# Editing a minibinder against a Gordonia AMIN-like domain

The target is an AMIN-like domain-containing protein from Gordonia, and the sequence used here may be just one domain of it.

Target sequence: MNPATWNTAEDSAPPRSPVADGGIVDVSPGAGPCFDQVVFRTDSTSEVGFTARYVPQVTREGSGAPVPLQGAAHLQLSIFAPAVNPDLFQGFGFVADHTYRSLRQVAFAGSFEGVTTFGIGVDHETPFAVETRRAGDGATEVLLAVAH

The site includes two stretches of target strand, Val25 to Pro29 and Phe92 to Val95, a helical patch from Asp87 to Phe89, and loop residues such as Gln70, Gln90 and Asp97.

The starting minibinder has 86 residues: MSELEKELKKLLKDNGYDFDVKVYETYEEFSKAEDPDVTKGQEDPDAKYIVVRKKGGALSLLVLEKDKPWEKIKEQVLLLSERFLN

Predicted complex (target, then binder):
């Protein structure tokens, strides 16, 4: 991933329907030298689509209630796969420490009808990118990166 | 210290984690005890709050229903310890 090519506009990829053959099993944030990242691991061997955009306020799936997030800017990331064990994500919020230059928070915003949404708190509206990649076992990972 | 907090401290110790854990039964307790950078915007009268903190700074926050079964809370705290703090 190369931050020099990123922007702040919506990033999305098909499929936009929940046709994944698996769901999200793990969330792994990480600080890097040029960007901070969050890896969303799935057990899906089929393609996993997404939409990601800056929004004034991330809202919970179903209720529309606000999801509070640290940082002056908020990304709403929807992954077109269910959460495999949603109880493990319920109420979840990761709050970044000082080693993260841009990432401030990752919060679960809900999983509904095969779509899982996270709120991402970012220090300011910085360029970002979302990519999918194949893990060594053939499962799909969704990688969100926010530039420093 | 609540009975849940005692159980969570034991759970973390028994699993080899040197983390601090705090349980707040209300937002009022939570907001009085924790940094405003963590508590701002989190008010929910129907929630309890759990903070798991690694020595030296990093933390995870859980905002949970007041009546969530303790066994489910333990599962979540272990996941957070493994994935986000360890």
């Amino acid at each position: 991933m190369n931050p020099a090519t990123w922007n702040t506009a919506e990033d999305s990829a098909p499929p936009r329907s929940p046709v994944a053959d698996g769901g999200i099993v793990d969330v792994s944030p990480g600080a890097g030298p040029c960007f901070d990242q969050v890896v969303f691991r799935t057990d899906s061997t089929s393609e996993v689509g997404f939409t990601a955009r800056y929004v004034p306020q991330v809202t919970r799936e179903g209720s529309g209630a606000p999801v509070p997030l640290q940082g002056a800017a908020h990304l709403q990331l929807s992954i077109f796969a269910p959460a495999v064990n949603p109880d493990l994500f319920q109420g979840f919020g990761f709050v970044a420490d000082h080693t993260y230059r841009s990432l401030r928070q990752v919060a679960f915003a809900g999983s509904f009808e095969g779509v899982t949404t996270f709120g991402i708190g970012v220090d300011h509206e910085t360029p970002f990118a979302v990519e999918t990649r194949r893990a060594g076992d053939g499962a799909t990972e969704v990688l969100l990166a926010v530039a420093h | 210290m609540s009975e849940l907090e005692k159980e969570l401290k034991k759970l973390l110790k028994d699993n080899g984690y040197d983390f601090d854990v705090k349980v707040y039964e209300t937002y009022e307790e939570f907001s009085k005890a924790e940094d405003p950078d963590v508590t701002k915007g989190q008010e929910d009268p129907d929630a309890k709050y759990i903070v798991v903190r690694k020595k030296g700074g990093a933390l995870s926050l859980l905002v949970l229903e007041k009546d969530k079964p303790w066994e489910k809370i333990k599962e979540q705290v272990l996941l957070l310890s493994e994935r986000f703090l360890n």

Its third strand forms backbone hydrogen bonds with target Gly91 and Gly93, while its third helix lies across the site. All structures and binding effects described here come from computer prediction, not laboratory measurement. Each variant makes one edit to the reference, meaning the best design so far.

## Phe84Trp

Q: Binder Phe84, in the third helix, rests against target Val27, Pro29, Phe92 and Phe94. Should we expect Phe84Trp to boost binding?

A: No, expect no change. Tryptophan keeps those partners and adds target Ser28. Either aromatic side chain seems to cover this hydrophobic patch adequately, and Phe84 stays.

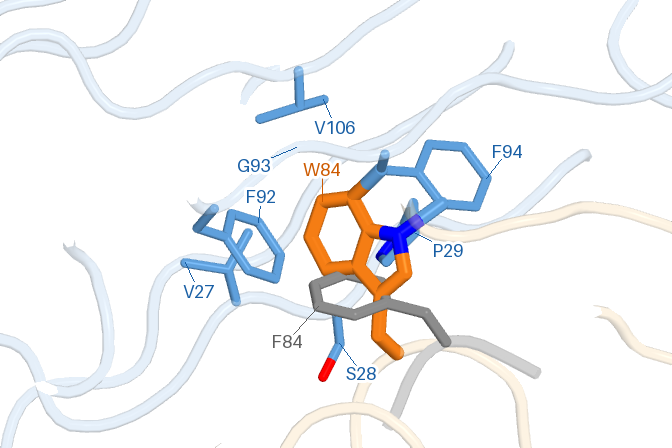
Phe84Trp, with the old side chain in gray, the new in orange, and target residues including Val27, Pro29, Phe92 and Phe94 in blue. In every panel, a dashed line is a polar contact in that particular model; the text counts only contacts that most of the models share.

## Lys68Glu

Q: Binder Lys68 sits in a loop, grazing target Asp87 and Gln90. If we introduce Lys68Glu, should the binder improve?

A: No, expect a decline. The variant cannot be placed reliably on the target, so there are no new contacts to inspect. Repulsion between glutamate and target Asp87 is a plausible contributor. Lysine stays.

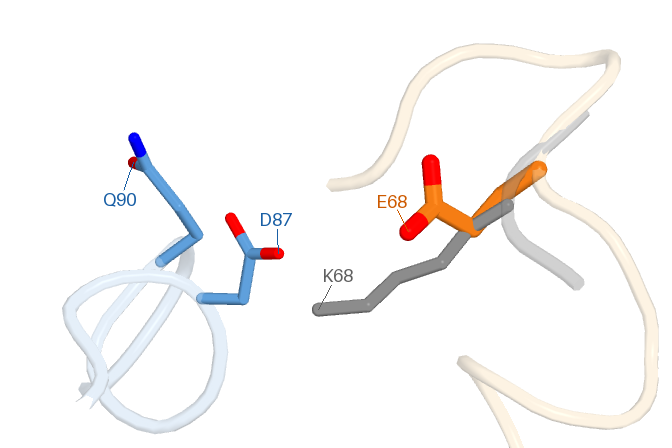
Lys68Glu beside target Asp87 and Gln90.

## Glu65Pro

Q: Binder Glu65, in the third strand, has no consistent contact with the target. Would dropping Glu65Pro from the panel mean missing a better binder?

A: Yes, keep it; it is predicted to bind better. Proline settles against target Gln90, and its surroundings engage too. Binder Leu64 now leans on Gln90, binder Lys68 hydrogen-bonds to it, and binder Gln76 bonds to the backbone of target Asp87. Proline restricts backbone motion, which may hold this segment in a shape that fits. This variant becomes the reference.

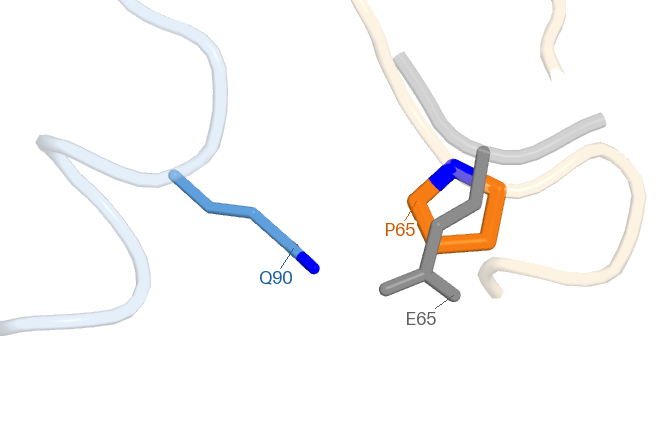
Glu65Pro beside target Gln90.

## Pro65Lys

Q: Binder Pro65 now lies against target Gln90. With Pro65Lys, does the binder become less sticky?

A: Yes, it is predicted to be less sticky, and no dependable bound arrangement emerges. Lysine and glutamate both trail proline despite their opposite charges, suggesting that shape or rigidity matters more than charge here. Proline is retained.

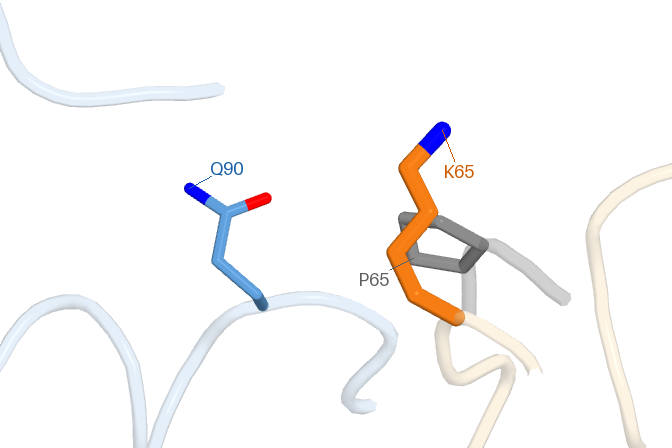
Pro65Lys next to target Gln90.

## Gly57Lys

Q: Binder Gly57, in the third strand, only skims target Asp97. Good or bad for binding: Gly57Lys?

A: Bad, according to the prediction, which leaves the binder's placement uncertain. A nearby aspartate does not guarantee a useful salt bridge. The position may need glycine's small size or its unusual backbone freedom. Gly57 stays.

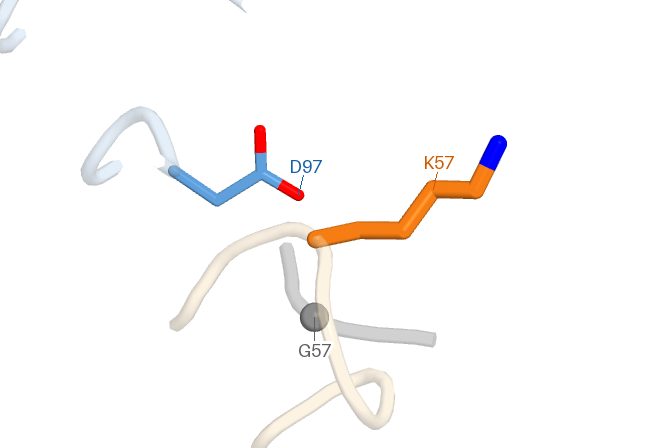
Gly57Lys near target Asp97.

## Leu64Val

Q: In the same strand, binder Leu64 leans on target Gln90. Should we expect Leu64Val to strengthen binding?

A: No, expect a decline. The shorter valine hardly reaches Gln90, and binder Pro65 loses its packing there too. Binder Arg83 gains a salt bridge to target Asp26, but this apparently cannot offset the looser fit around Gln90. The reference keeps leucine.

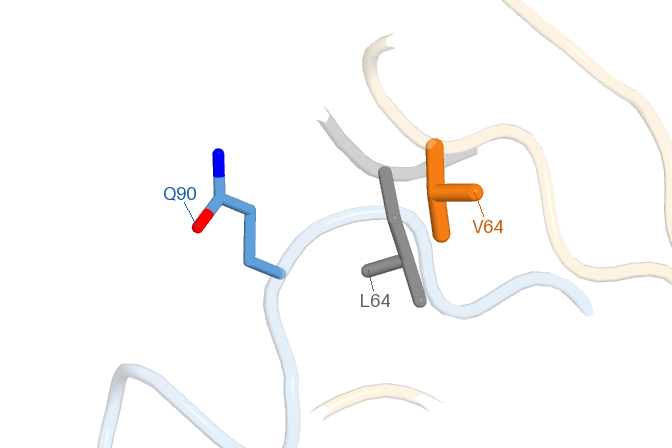
Leu64Val alongside target Gln90.

## Ala58Lys

Q: Binder Ala58, also in the third strand, touches target Phe94. If we introduce Ala58Lys, should we expect an improvement?

A: No, weaker binding is expected. Lysine lies against target Asp97 instead, and binder Gln42 loses contact with target Pro68. Trading a hydrophobic contact for one with an acidic loop residue, with no salt bridge to show for it, may explain the decline. Alanine remains.

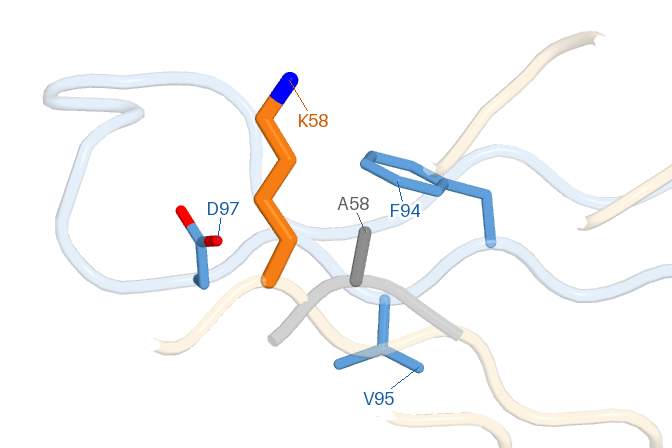
Ala58Lys with target Phe94, Val95 and Asp97.

## Arg83Lys

Q: In the reference, binder Arg83 extends from the third helix and brushes target Val25 through Ser28. Would skipping Arg83Lys cost us a better binder?

A: No, it is predicted to bind about the same. Lysine rests on target Asp26. Both side chains are long and positively charged, which probably makes them interchangeable beside this acid. Arg83 stays.

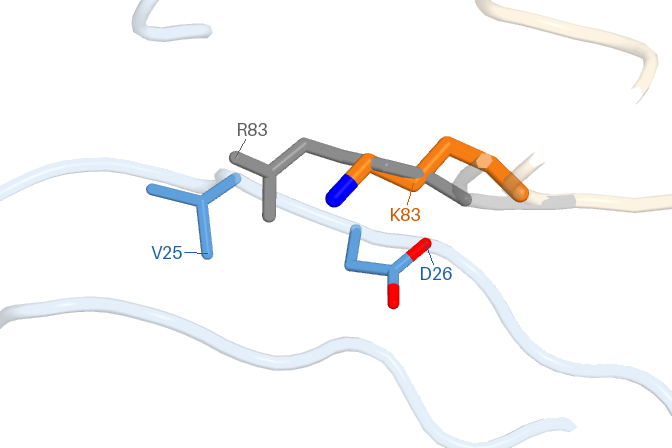
Arg83Lys near target Val25 and Asp26.

## Val38Tyr

Q: Binder Val38, in a loop, makes glancing contact with target Gln70 and Val95. Does Val38Tyr make the binder less sticky?

A: No, it is modelled as equally sticky. The larger tyrosine makes fuller contact with both residues, and the contacts do not explain why this brings no gain. The edit is not carried forward.

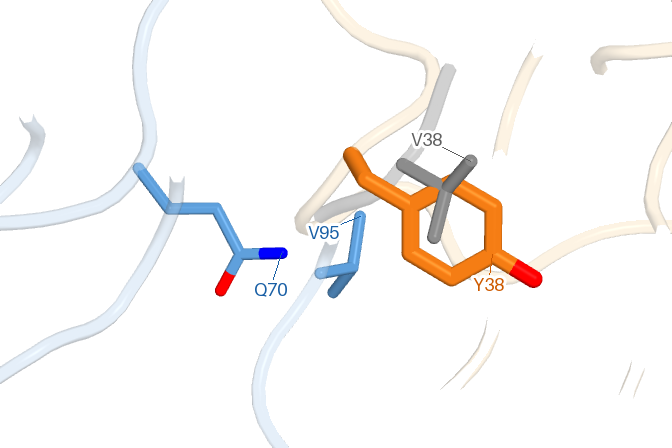
Val38Tyr with target Gln70 and Val95.

## Leu79Ile

Q: Binder Leu79, in the third helix, sits against target Leu88. Good or bad for binding: Leu79Ile?

A: Neither, in the prediction. Isoleucine meets the same target leucine. It has the same size and similarly oily character, so moving the branch point seems to offer the target nothing new. The reference is unchanged.

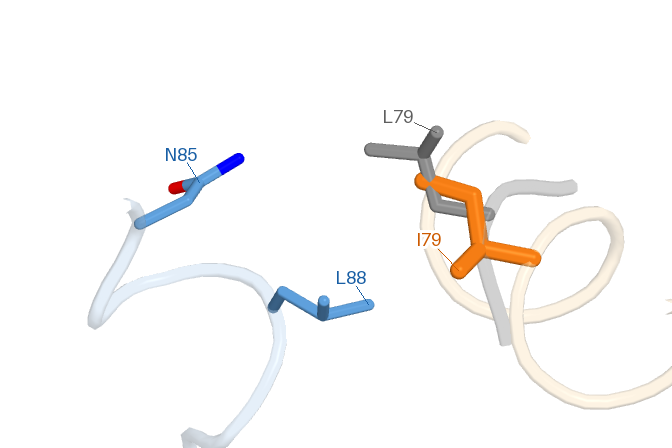
Leu79Ile near target Asn85 and Leu88.

## Leu59Trp

Q: Binder Leu59, in the third strand, holds target Val95 through both packing and a backbone hydrogen bond. Is Leu59Trp likely to boost binding?

A: No, expect no change. Tryptophan preserves both interactions, although the backbone of binder Asp37 loses its hydrogen bond to target Gln70. Strand pairing relies on backbone atoms, which may explain the tolerance for a larger side chain. Leu59 stays.

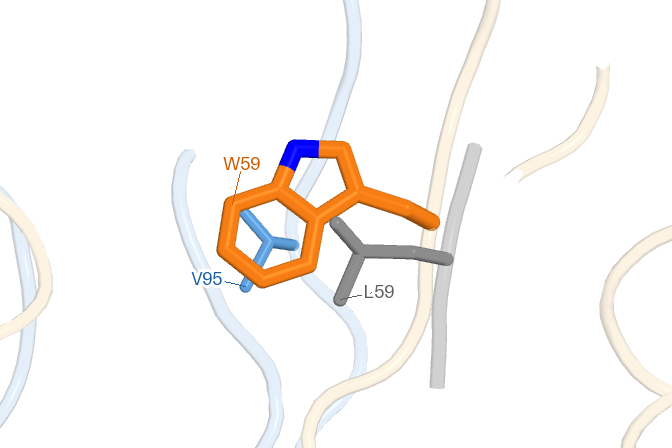
Leu59Trp beside target Val95.

## Ala58Trp

Q: Binder Ala58 presents only a methyl group to target Phe94. If we introduce Ala58Trp, should the binder improve?

A: No, expect no meaningful change. Tryptophan keeps the Phe94 contact and also reaches target Pro29 and Tyr100, with no evident benefit. Since this much bulk is tolerated, lysine's earlier decline more likely reflects its charge or the lost Phe94 contact than its size. Alanine is kept.

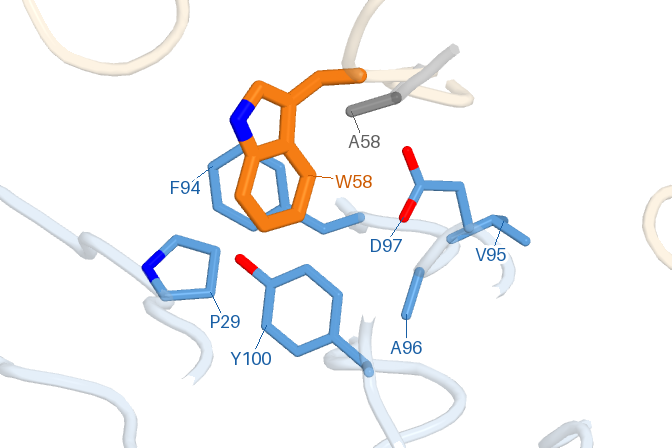
Ala58Trp among target residues including Pro29, Phe94, Asp97 and Tyr100.

## Lys68Ile

Q: In the reference, the binder's loop residue Lys68 hydrogen-bonds to target Gln90. Would leaving out Lys68Ile mean missing a better binder?

A: No, drop it; predicted binding declines sharply, and the complex has no trustworthy geometry. An isoleucine side chain cannot donate a hydrogen bond or complement nearby target Asp87. Glutamate shares both shortcomings, so the two results suggest that this position favors a positively charged donor.

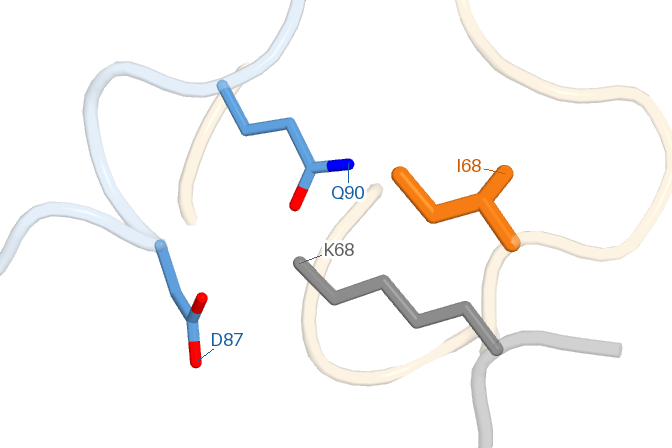
Lys68Ile beside target Asp87 and Gln90.

## Lys40Glu

Q: Binder Lys40, in a loop, just reaches target Pro68. With Lys40Glu, does the binder lose stickiness?

A: No, its computed stickiness is about equal. Glutamate makes only a faint contact, with target Gln70. This position is probably too peripheral for a charge reversal to matter. Lys40 remains.

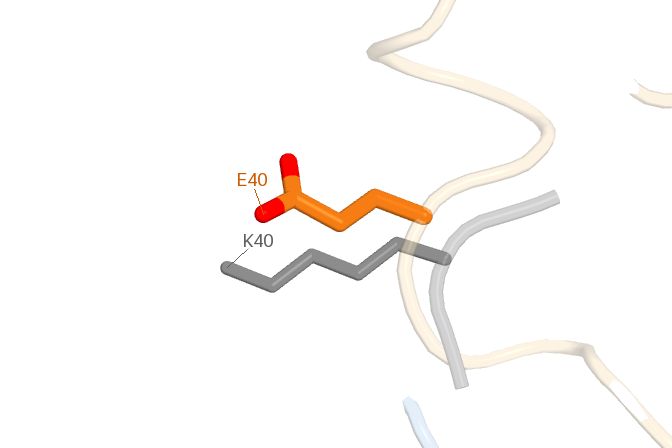
Lys40Glu, with no target residue close enough to be drawn.

## Leu79Phe

Q: Back in the third helix, binder Leu79 contacts target Leu88. Good or bad for binding: Leu79Phe?

A: Good, with a large predicted gain. Phenylalanine spans target Leu88 and Phe89. Elsewhere, binder Glu75 meets target Leu88, binder Lys68 hydrogen-bonds to the backbone of target Asp87, and binder Ala58 reaches target Ala96. The broad ring probably fills hydrophobic space that leucine and isoleucine leave open, helping the whole binder to seat. This variant becomes the reference.

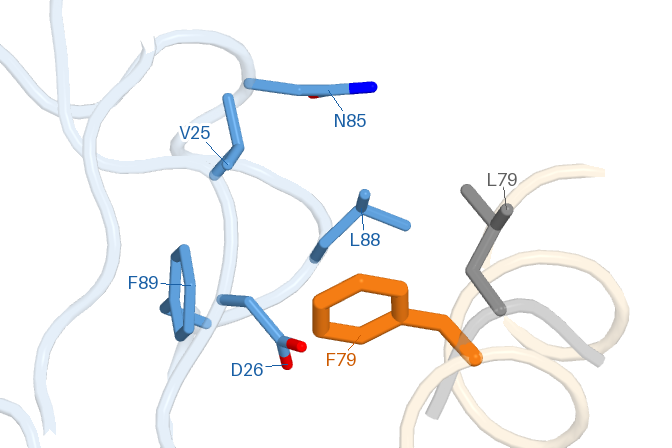
Leu79Phe with target Val25, Asp26, Asn85, Leu88 and Phe89.

## Ser60Val

Q: Binder Ser60, in the third strand, lightly touches target Phe92 and Gly93. Should we expect Ser60Val to boost binding?

A: Yes, a large boost is predicted. Valine presses against target Phe92, and binder Leu80 gains contact with target Phe89. A nonpolar side chain suits an aromatic neighbor better than serine's hydroxyl does, and valine also favors strand geometry. Both effects may contribute. The edit joins the reference.

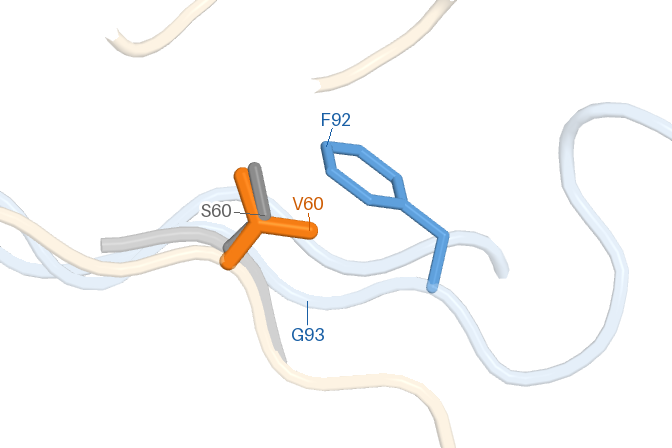
Ser60Val beside target Phe92 and Gly93.

## Glu75Trp

Q: Binder Glu75, in the third helix, lies against target Leu88. If we introduce Glu75Trp, should we expect a better binder?

A: No, expect no meaningful change. Despite its size, tryptophan only grazes Leu88, so its hydrophobic surface appears to go largely unused. Glutamate stays.

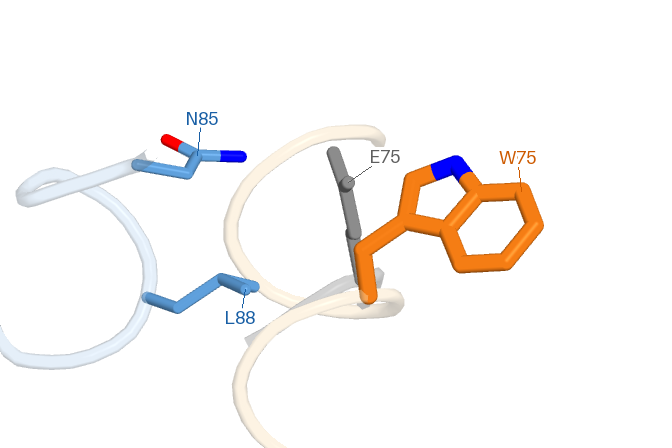
Glu75Trp near target Asn85 and Leu88.

## The resulting design

The best design overall carries Ser60Val, Glu65Pro and Leu79Phe. It is predicted to bind far better than the start, and its interface is modelled with confidence.

Final sequence: MSELEKELKKLLKDNGYDFDVKVYETYEEFSKAEDPDVTKGQEDPDAKYIVVRKKGGALVLLVLPKDKPWEKIKEQVLFLSERFLN

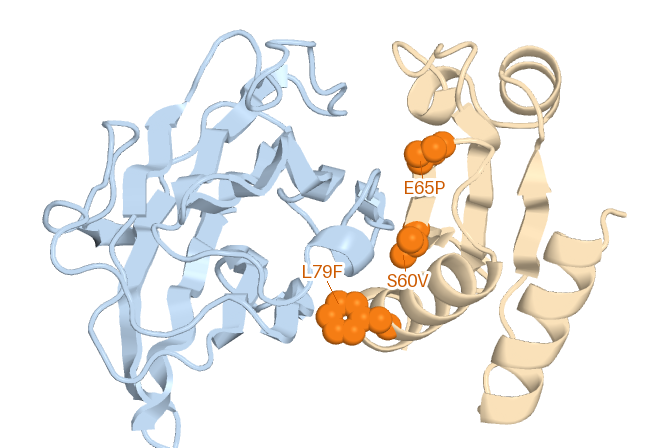
The final complex, with the target in pale blue, the binder in pale orange, and binder Val60, Pro65 and Phe79 as orange spheres.

## What this target wants from a binder

The predictions favor a paired strand backed by a hydrophobic helix face. Binder Leu59, Leu61 and Val63 form backbone hydrogen bonds with target Val95, Gly93 and Gly91, respectively. Target Leu88, Phe89 and Phe92 favor nonpolar cover, particularly an aromatic ring at binder position 79 and a strand-friendly valine at 60. Binder Leu62, Leu80 and an aromatic residue at 84 complete that surface.

Around target Asp87 and Gln90, the predictions favor a close fit with polar partners. On the binder, that means a rigid proline at 65, leucine's reach at 64, a positive hydrogen-bond donor at 68, and Gln76 bonding to the target's backbone.

The binder changes to avoid are replacing Lys68 with an acidic or nonpolar residue, shortening Leu64, and putting lysine at 57, 58 or 65. Extra bulk at 38, 58, 59, 75 or 84 brings no predicted advantage, even where it adds contacts. Added hydrophobic surface is favored specifically where the binder meets target Phe89 and Phe92 from positions 79 and 60.